Mutating a helical minibinder against an Alicyclobacillus DUF6431 protein

The target was a DUF6431 domain-containing protein from Alicyclobacillus, possibly a single domain of it, with the sequence: MSQSYTIFFPDVESYLQFCGDPGLDRLRPPRCGHCGHPVLHGHRSYKRNVWAKERSWRIPVFRFRCANPECKRTCSVLPSFVGRYERFVWDVQEQVCTNVDTQHSMEEAGRAVPAPVGPISTRTVWRWFRRWRAYMEELETSSGDT

The starting binder was a 91-residue minibinder: MSEEFERLVREVRKRYARLVKARRNSKNKEEYREEFEEVIDFLEDYYRNGKLDPEVREELGEAIEFLKRNRSLAALIQLFRVLREYERRRR

The predicted pose of the binder on its target:
Amino acid sequence: MSQSYTIFFPDVESYLQFCGDPGLDRLRPPRCGHCGHPVLHGHRSYKRNVWAKERSWRIPVFRFRCANPECKRTCSVLPSFVGRYERFVWDVQEQVCTNVDTQHSMEEAGRAVPAPVGPISTRTVWRWFRRWRAYMEELETSSGDT
Amino acid sequence: MSEEFERLVREVRKRYARLVKARRNSKNKEEYREEFEEVIDFLEDYYRNGKLDPEVREELGEAIEFLKRNRSLAALIQLFRVLREYERRRR
Repeated sequence: MSQSYTIFFPDVESYLQFCGDPGLDRLRPPRCGHCGHPVLHGHRSYKRNVWAKERSWRIPVFRFRCANPECKRTCSVLPSFVGRYERFVWDVQEQVCTNVDTQHSMEEAGRAVPAPVGPISTRTVWRWFRRWRAYMEELETSSGDT
Repeated sequence: MSEEFERLVREVRKRYARLVKARRNSKNKEEYREEFEEVIDFLEDYYRNGKLDPEVREELGEAIEFLKRNRSLAALIQLFRVLREYERRRR
């Protein structure tokens, strides 16, 4: 049982500086996303690799567990520059998707990403493009959850 | 979703396609800037009127200042993902 909570950090450098200075409490969600309980305890962190700009970065991902004994669900707190199951930051994906929109085939858009981040396979570009379009459509329909 | 957030999304949606077009073509950097500044105005309105939890209000304020300096579509999309999650949770 895992959820994620996203916090706005537009780039890796600002996130790493924040993680080095402020304590874990600033990343703690104000309440459990499942049951609404106001207390979450720290629950193991891990490192993951993400591709941004011209290199990979190793970033910490912090997790919390709901203190409600009837719930006990965990959540990860993710910086906004990368998705939960993604290895590439959104800036890279947006650039590739913009290249597809502006006259490039998906194959060409993937090849245009320089090493060591690219080249990006055509299958991956297709997946990013479809998802990117879906995020825009989701914004248009996001009010349906009332 | 709050009424304030729904209005924000509606107004940004009206402008997003124009922002993408203006950035891609690069023929009119001024149009991009002007459209982006209008988006920022709606974000500031949401900031003032959205009845936000203190932590979210602070985070939004910092995000708006970043967007004023950078006018990044990627960062704008990131911010909307954050706000949508928040709005879904607070109902």

The site took in the target's N-terminal strand and adjoining loop (Gln3 to Pro10), loops around Arg31 and Ser80, and helical stretches from Trp90 to Asp101 and from Phe129 to Glu140. All structures and binding outcomes here were computed, and none was measured. Each mutant was made from the best design up to that point, called the working design, and compared with it.

1. The first mutation was Ala74 to Ser, in binder helix 4. The starting design could not be placed reliably on the target, so the alanine had no contacts to assign. The mutation was predicted to be beneficial for binding and was kept. Ser74 lay against target Asp91 and hydrogen bonded to both its side chain and its backbone. A small hydroxyl group suits a nearby carboxylate, and it probably gave the helix an anchor that a methyl group could not.

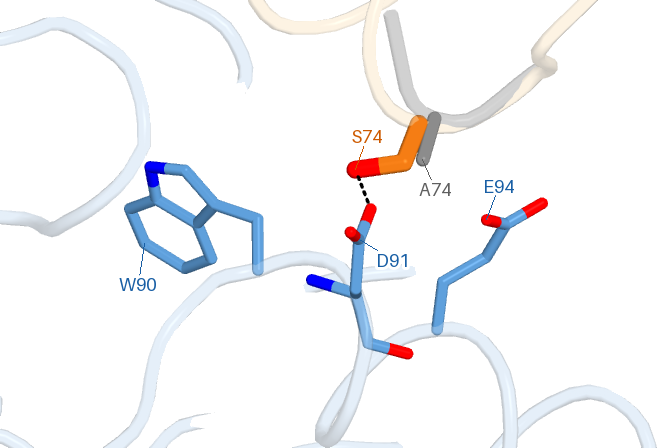
Ala74 to Ser beside target Trp90, Asp91 and Glu94, with the old side chain gray, the new one orange and target residues blue. These views use one predicted model apiece and draw its polar contacts as dashes; the text counts only contacts that most of the models share.

2. This mutant combined Phe66 to His in helix 3 with Arg89 to Phe in helix 4. Phe66 had rested on target Phe8 and Pro10, and Arg89 on target Tyr5. The predicted effect was favorable, and both mutations were carried forward. His66 kept the same partners, while Phe89 touched target Tyr5, Arg31 and Gly33 and hydrogen bonded to Arg31 through its backbone. The binder shifted, gaining a salt bridge from its Arg23 to target Asp101 and losing the bond from Ser74 to the Asp91 backbone. Broader packing by the new phenyl ring may have helped, but neither mutation was tested alone.

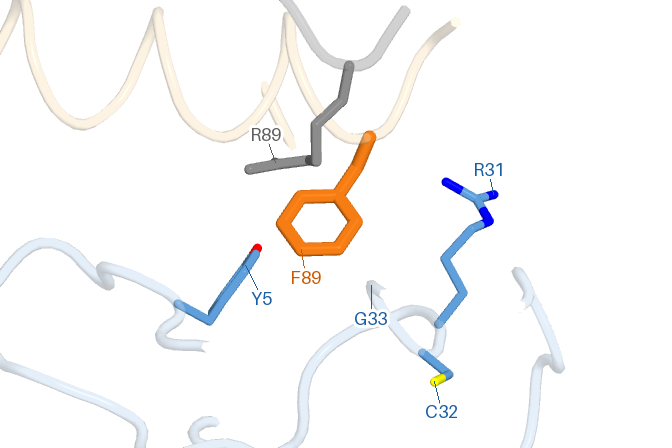
Arg89 to Phe, with target Tyr5, Arg31, Cys32 and Gly33.

3. Gln78 to Glu altered a helix 4 residue that hydrogen bonded to target Ser80 and packed against Ser80 and Phe81. According to the prediction, this mutant bound far worse than the working design, and it was dropped. No reliable placement remained from which to read contacts. Glutamate has nearly the shape of glutamine, so the added charge or the missing amide donor was the likely cause.

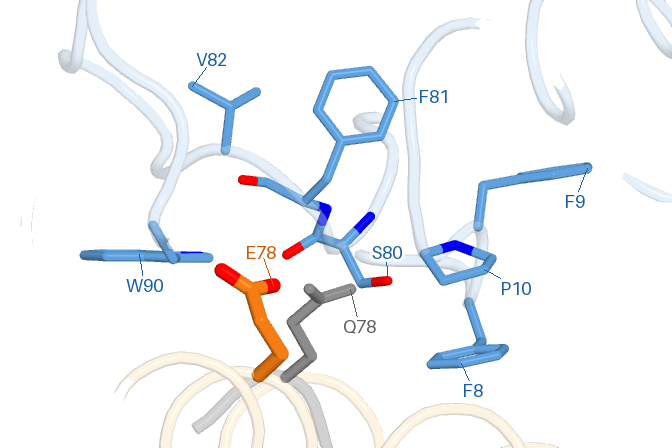
Gln78 to Glu laid onto the earlier design's pose, with target Phe8, Ser80, Phe81 and Trp90.

4. Tyr16 to Trp and Ala17 to Phe were made together in helix 1. Tyr16 had hydrogen bonded to the backbone of target Trp132 and leaned on Tyr135, while Ala17 only grazed Met136. The pair was predicted to be about neutral for binding and was not adopted. Trp16 packed against target Met136, Phe17 found no lasting partner, and binder Ile77 and Arg81 picked up contacts with Tyr135. These gains may have roughly offset the lost tyrosine contacts.

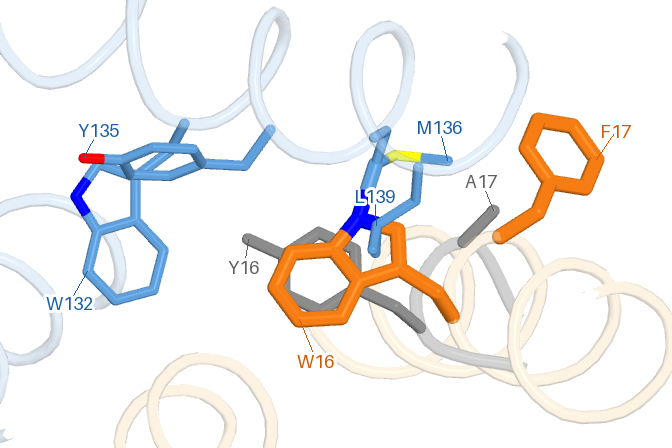
Tyr16 to Trp and Ala17 to Phe, with target Trp132, Tyr135, Met136 and Leu139.

5. Ser74 to Gly removed a side chain that touched target Trp90 and Asp91 and hydrogen bonded to the latter. The computed effect on binding was unfavorable, so serine stayed. Gly74 retained only the backbone hydrogen bond to target Glu94. This fitted the idea that the hydroxyl mattered, since serine was preferred over both alanine and glycine, although glycine's tendency to loosen helices may also have contributed.

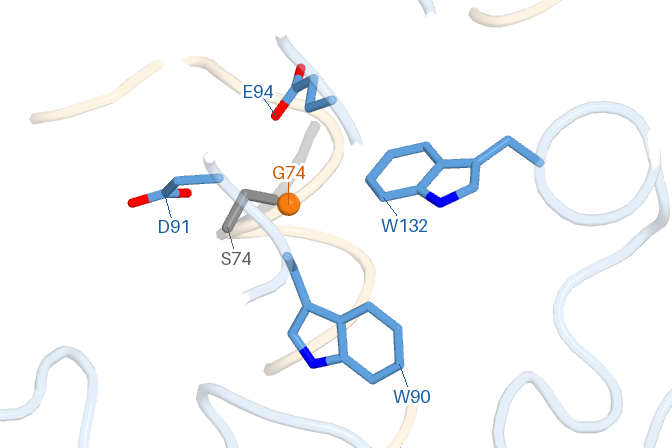
Ser74 to Gly, with target Trp90, Asp91, Glu94 and Trp132.

6. His66 to Lys replaced the ring that sat against target Phe8 and Pro10. The mutant was predicted to bind far worse than the working design and was set aside. Lys66 still touched Pro10, hydrogen bonded to its backbone and formed a salt bridge with target Asp91, but it left Phe8. The binder moved, and its Leu73 and Glu85 lost their packing against target Trp132 and Tyr5, respectively. Phenylalanine and histidine had both reached Phe8, which suggested that a flat ring here was worth more than new polar bonds.

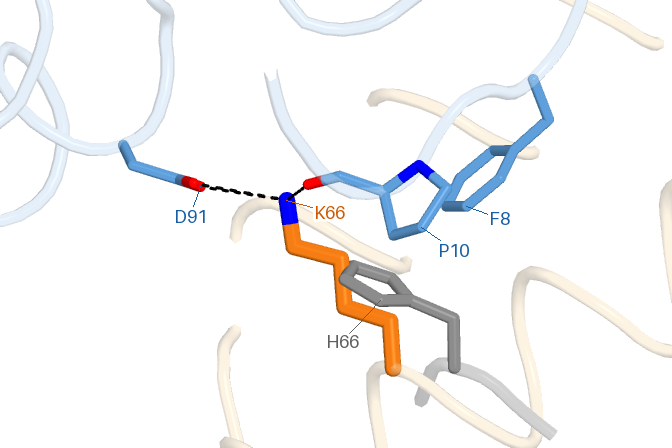
His66 to Lys, with target Phe8, Pro10 and Asp91.

7. Tyr16 to Leu was paired with Leu73 to Asn in helix 4. Tyr16 had engaged target Trp132 and Tyr135, and Leu73 had packed against Glu94 and Trp132, with a backbone hydrogen bond to Glu94. The pair was predicted to be strongly detrimental to binding and was discarded. Leu16 touched target Leu139 instead, and Asn73 only brushed Glu94. The binder shifted and lost the salt bridge from its Arg23 to Asp101. Both mutations gave up a contact with Trp132, a plausible cause, though their shares could not be separated here.

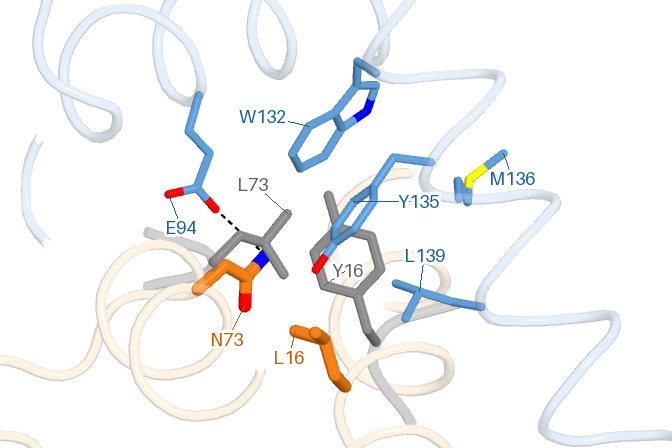
Tyr16 to Leu and Leu73 to Asn, with target Glu94, Trp132, Tyr135, Met136 and Leu139.

8. Glu85 to Asp shortened a helix 4 side chain that lay against target Tyr5 and Thr6 and hydrogen bonded to Thr6. The predicted effect was favorable, and this mutant became the working design. Asp85 kept those contacts and added a hydrogen bond to the Thr6 backbone. Along the same helix, Ile77, Phe80 and Arg81 gained packing against target Tyr135, Leu139 and Thr6, respectively. One fewer methylene apparently placed the carboxylate well against the strand and let the helix sit closer.

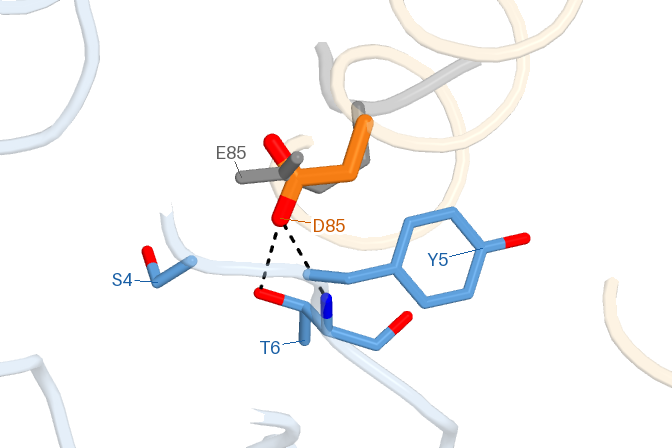
Glu85 to Asp, with target Ser4, Tyr5 and Thr6.

9. Gln78 to Glu was tried on the new working design, where the glutamine still bonded to target Ser80 and touched Phe81. According to the prediction, the mutant bound worse, and glutamine was retained. This time contacts could be read: Glu78 kept both partners but lay close to target Asp91. Repulsion between the two carboxylates was the likely cost, and it could also account for the third mutant.

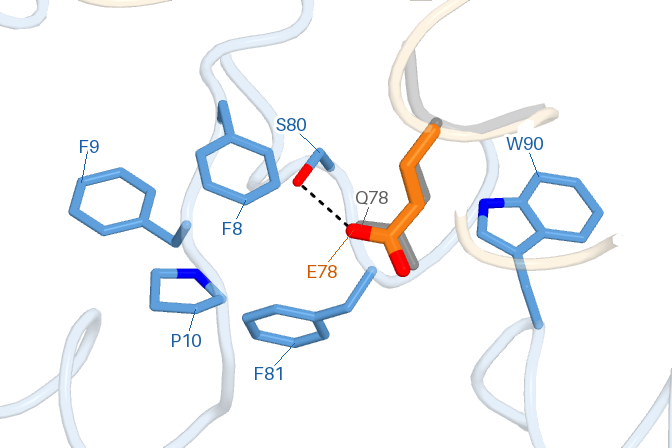
Gln78 to Glu, with target Phe8, Ser80, Phe81 and Trp90.

10. Val82 to Ala trimmed a helix 4 residue that rested on target Phe8. The mutation was predicted to be detrimental to binding and was not kept. Ala82 still touched Phe8, and binder Gln78 and Phe89 gained hydrogen bonds to the target backbone, so the contacts alone did not explain the result. A lone methyl group probably covered less of the aromatic ring than valine had.

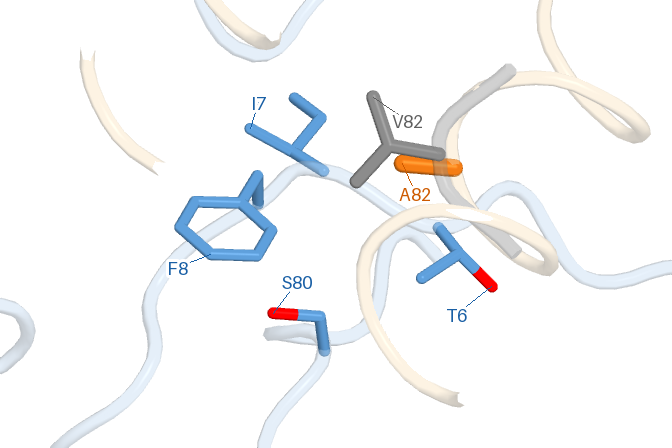
Val82 to Ala, with target Thr6, Ile7, Phe8 and Ser80.

11. Tyr16 to Leu was next made alone. The tyrosine had bonded to the backbone of target Trp132 and packed against Tyr135 and Met136. The computed effect was unfavorable, and tyrosine stayed. Leu16 touched only Leu139, and binder Arg13 also moved to Leu139, losing Met136 and its salt bridge with target Glu140. Leucine lacks both the ring and the hydroxyl, and its effect seemed to spread along helix 1. The tolerance of tryptophan in the fourth mutant hinted that aromatic bulk mattered.

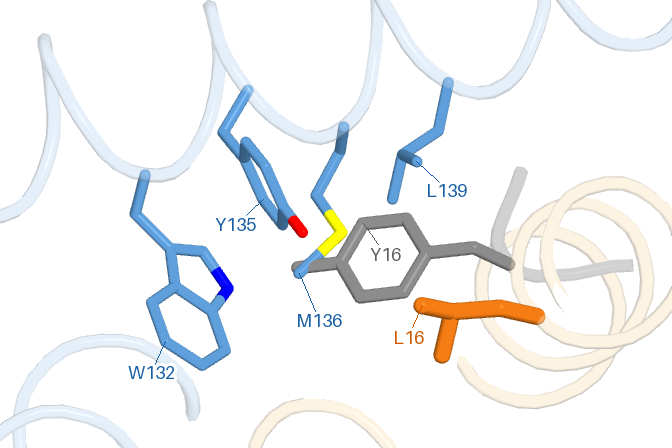
Tyr16 to Leu, with target Trp132, Tyr135, Met136 and Leu139.

12. Val20 to Tyr in helix 1 came with Arg88 to Thr in helix 4. Both original residues had made only glancing contact, Val20 with target Trp132 and Arg133, and Arg88 with Gln3 and Ser4. The mutant was predicted to bind worse than the working design and was dropped. Tyr20 packed against Trp132 and Arg133, while Thr88 had no consistent partner. Binder Arg13 lost its salt bridge with Glu140, and Ser74 its packing against Glu94. The larger ring may have displaced its neighbors, but either mutation could have been responsible.

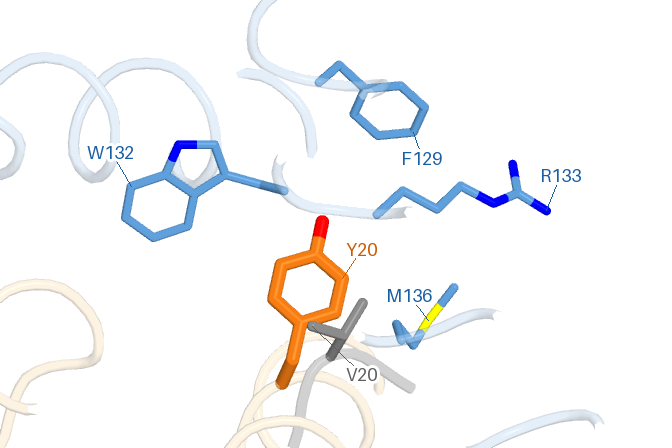
Val20 to Tyr, with target Phe129, Trp132, Arg133 and Met136.

13. Gln78 to Asn shortened the amide side chain that contacted target Ser80 and Phe81. It was predicted to be strongly detrimental to binding and was rejected. Asn78 held on to Ser80 but left Phe81, instead touching target Phe8 and bonding to the Phe9 backbone. Further along the helix, Arg81 lost target Thr6 and Tyr135, and Phe89 lost Pro30. Taken with the glutamate mutants, this suggested that the position needed both glutamine's reach and its neutral amide.

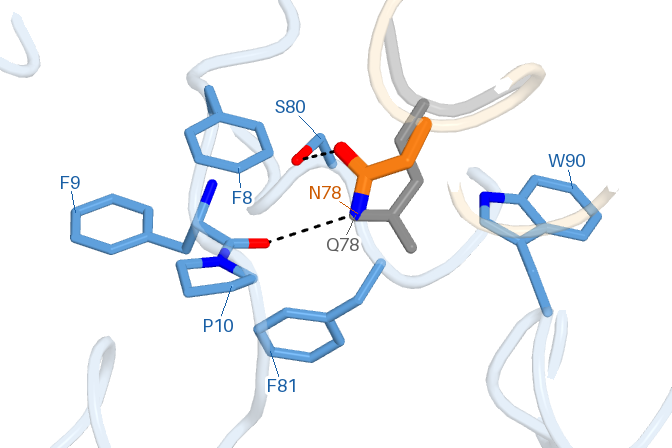
Gln78 to Asn, with target Phe8, Phe9, Ser80 and Phe81.

14. Val82 to Thr exchanged a methyl for a hydroxyl in the side chain lying on target Phe8. The predicted effect was unfavorable, so valine remained. Thr82 only skimmed target Thr6, Phe8 and Ser80. Threonine is close to valine in shape, so polarity was the probable problem here, as size had probably been for alanine.

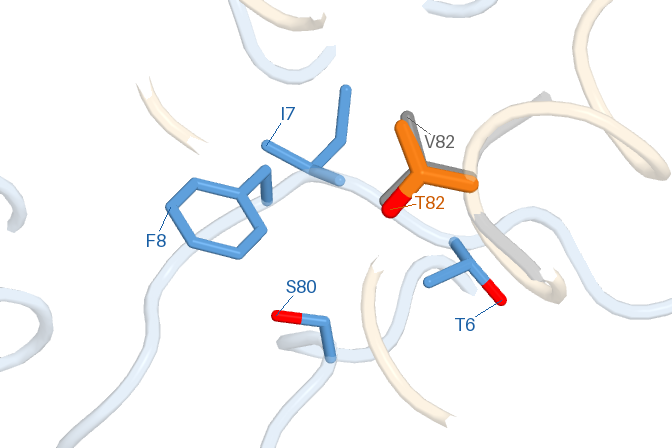
Val82 to Thr, with target Thr6, Ile7, Phe8 and Ser80.

15. Arg84 to Phe replaced a helix 4 residue that formed a salt bridge with target Asp145. According to the prediction, the mutant bound about as well as the working design, which was left unchanged. Phe84 packed against target Leu139 and binder Leu76 gained Met136, but Phe80 lost Leu139 and Asp85 lost its packing against Thr6. The new ring seemed mainly to take over a hydrophobic contact that the binder already had.

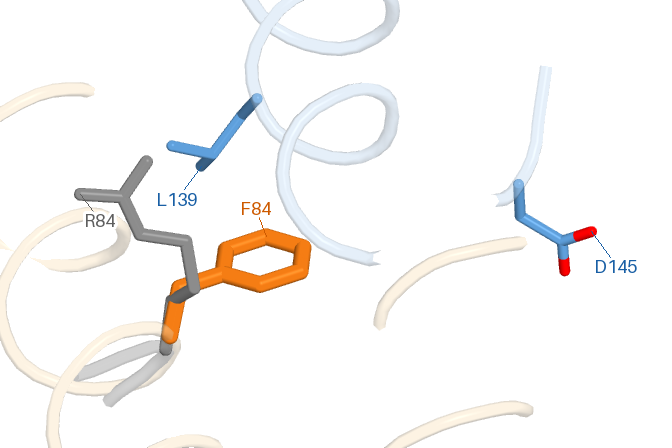
Arg84 to Phe, with target Leu139 and Asp145.

16. Ser72 to Met, in the loop before helix 4, was combined with Gln78 to Glu. Ser72 had scarcely reached target Glu94, and Gln78 had engaged Ser80 and Phe81. The pair was predicted to be strongly detrimental to binding and was not kept. Met72 packed against target Asp91 and Glu94, while Glu78 kept Ser80, lost Phe81 and again lay near Asp91. The binder shifted, and its Arg13 lost Met136 and Glu140. Charge repulsion probably contributed again, and the methionine's own effect was not isolated.

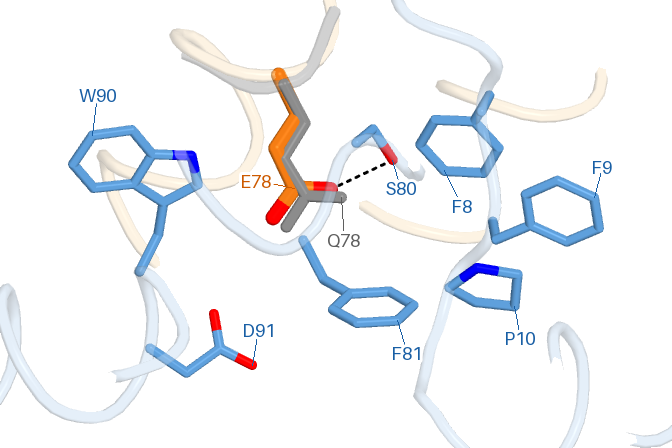
Gln78 to Glu, with target Phe8, Ser80, Phe81, Trp90 and Asp91.

The best design overall was the eighth mutant, carrying Phe66 to His, Ala74 to Ser, Glu85 to Asp and Arg89 to Phe. It was predicted to bind far better than the start, with a confidently modelled interface, and its sequence was: MSEEFERLVREVRKRYARLVKARRNSKNKEEYREEFEEVIDFLEDYYRNGKLDPEVREELGEAIEHLKRNRSLSALIQLFRVLRDYERFRR

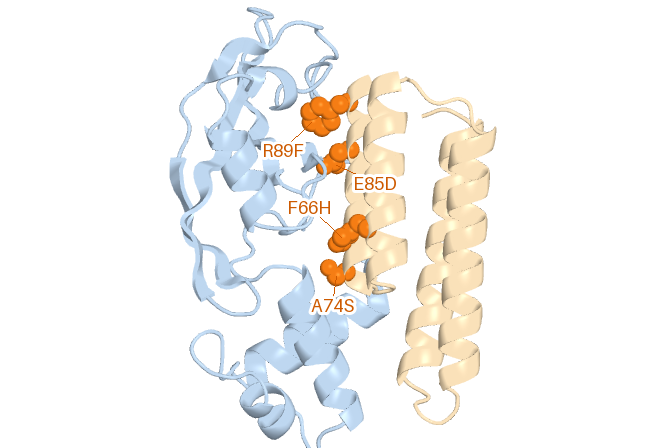
The final complex, with the target pale blue, the binder pale orange and side chains that differ from the start as orange spheres.

The predictions favored an interface carried mainly by binder helix 4, with closely fitted polar side chains: serine at 74 for target Asp91, glutamine at 78 for Ser80 and Phe81, and a short aspartate at 85 for Thr6. Around these, the binder's nonpolar Leu73, Ile77 and Phe80 covered the target patch formed by Trp90, Trp132, Tyr135, Met136 and Leu139. Target Phe8 was best served by valine at binder position 82 and a ring at 66. Binder Phe89, favored only in combination with His66, lay among target Tyr5, Pro29, Pro30 and Cys75. On helix 1, the predictions favored an aromatic residue at 16, with Arg13 paired to target Glu140.

They disfavored a negative charge or a shorter amide at binder position 78, a smaller or polar residue at 82, loss of the hydroxyl at 74, lysine at 66 and leucine at 16. Mutants with added aromatic bulk at 17, 20 or 84 brought no predicted gain, and new contacts seldom made up for the loss of established ones.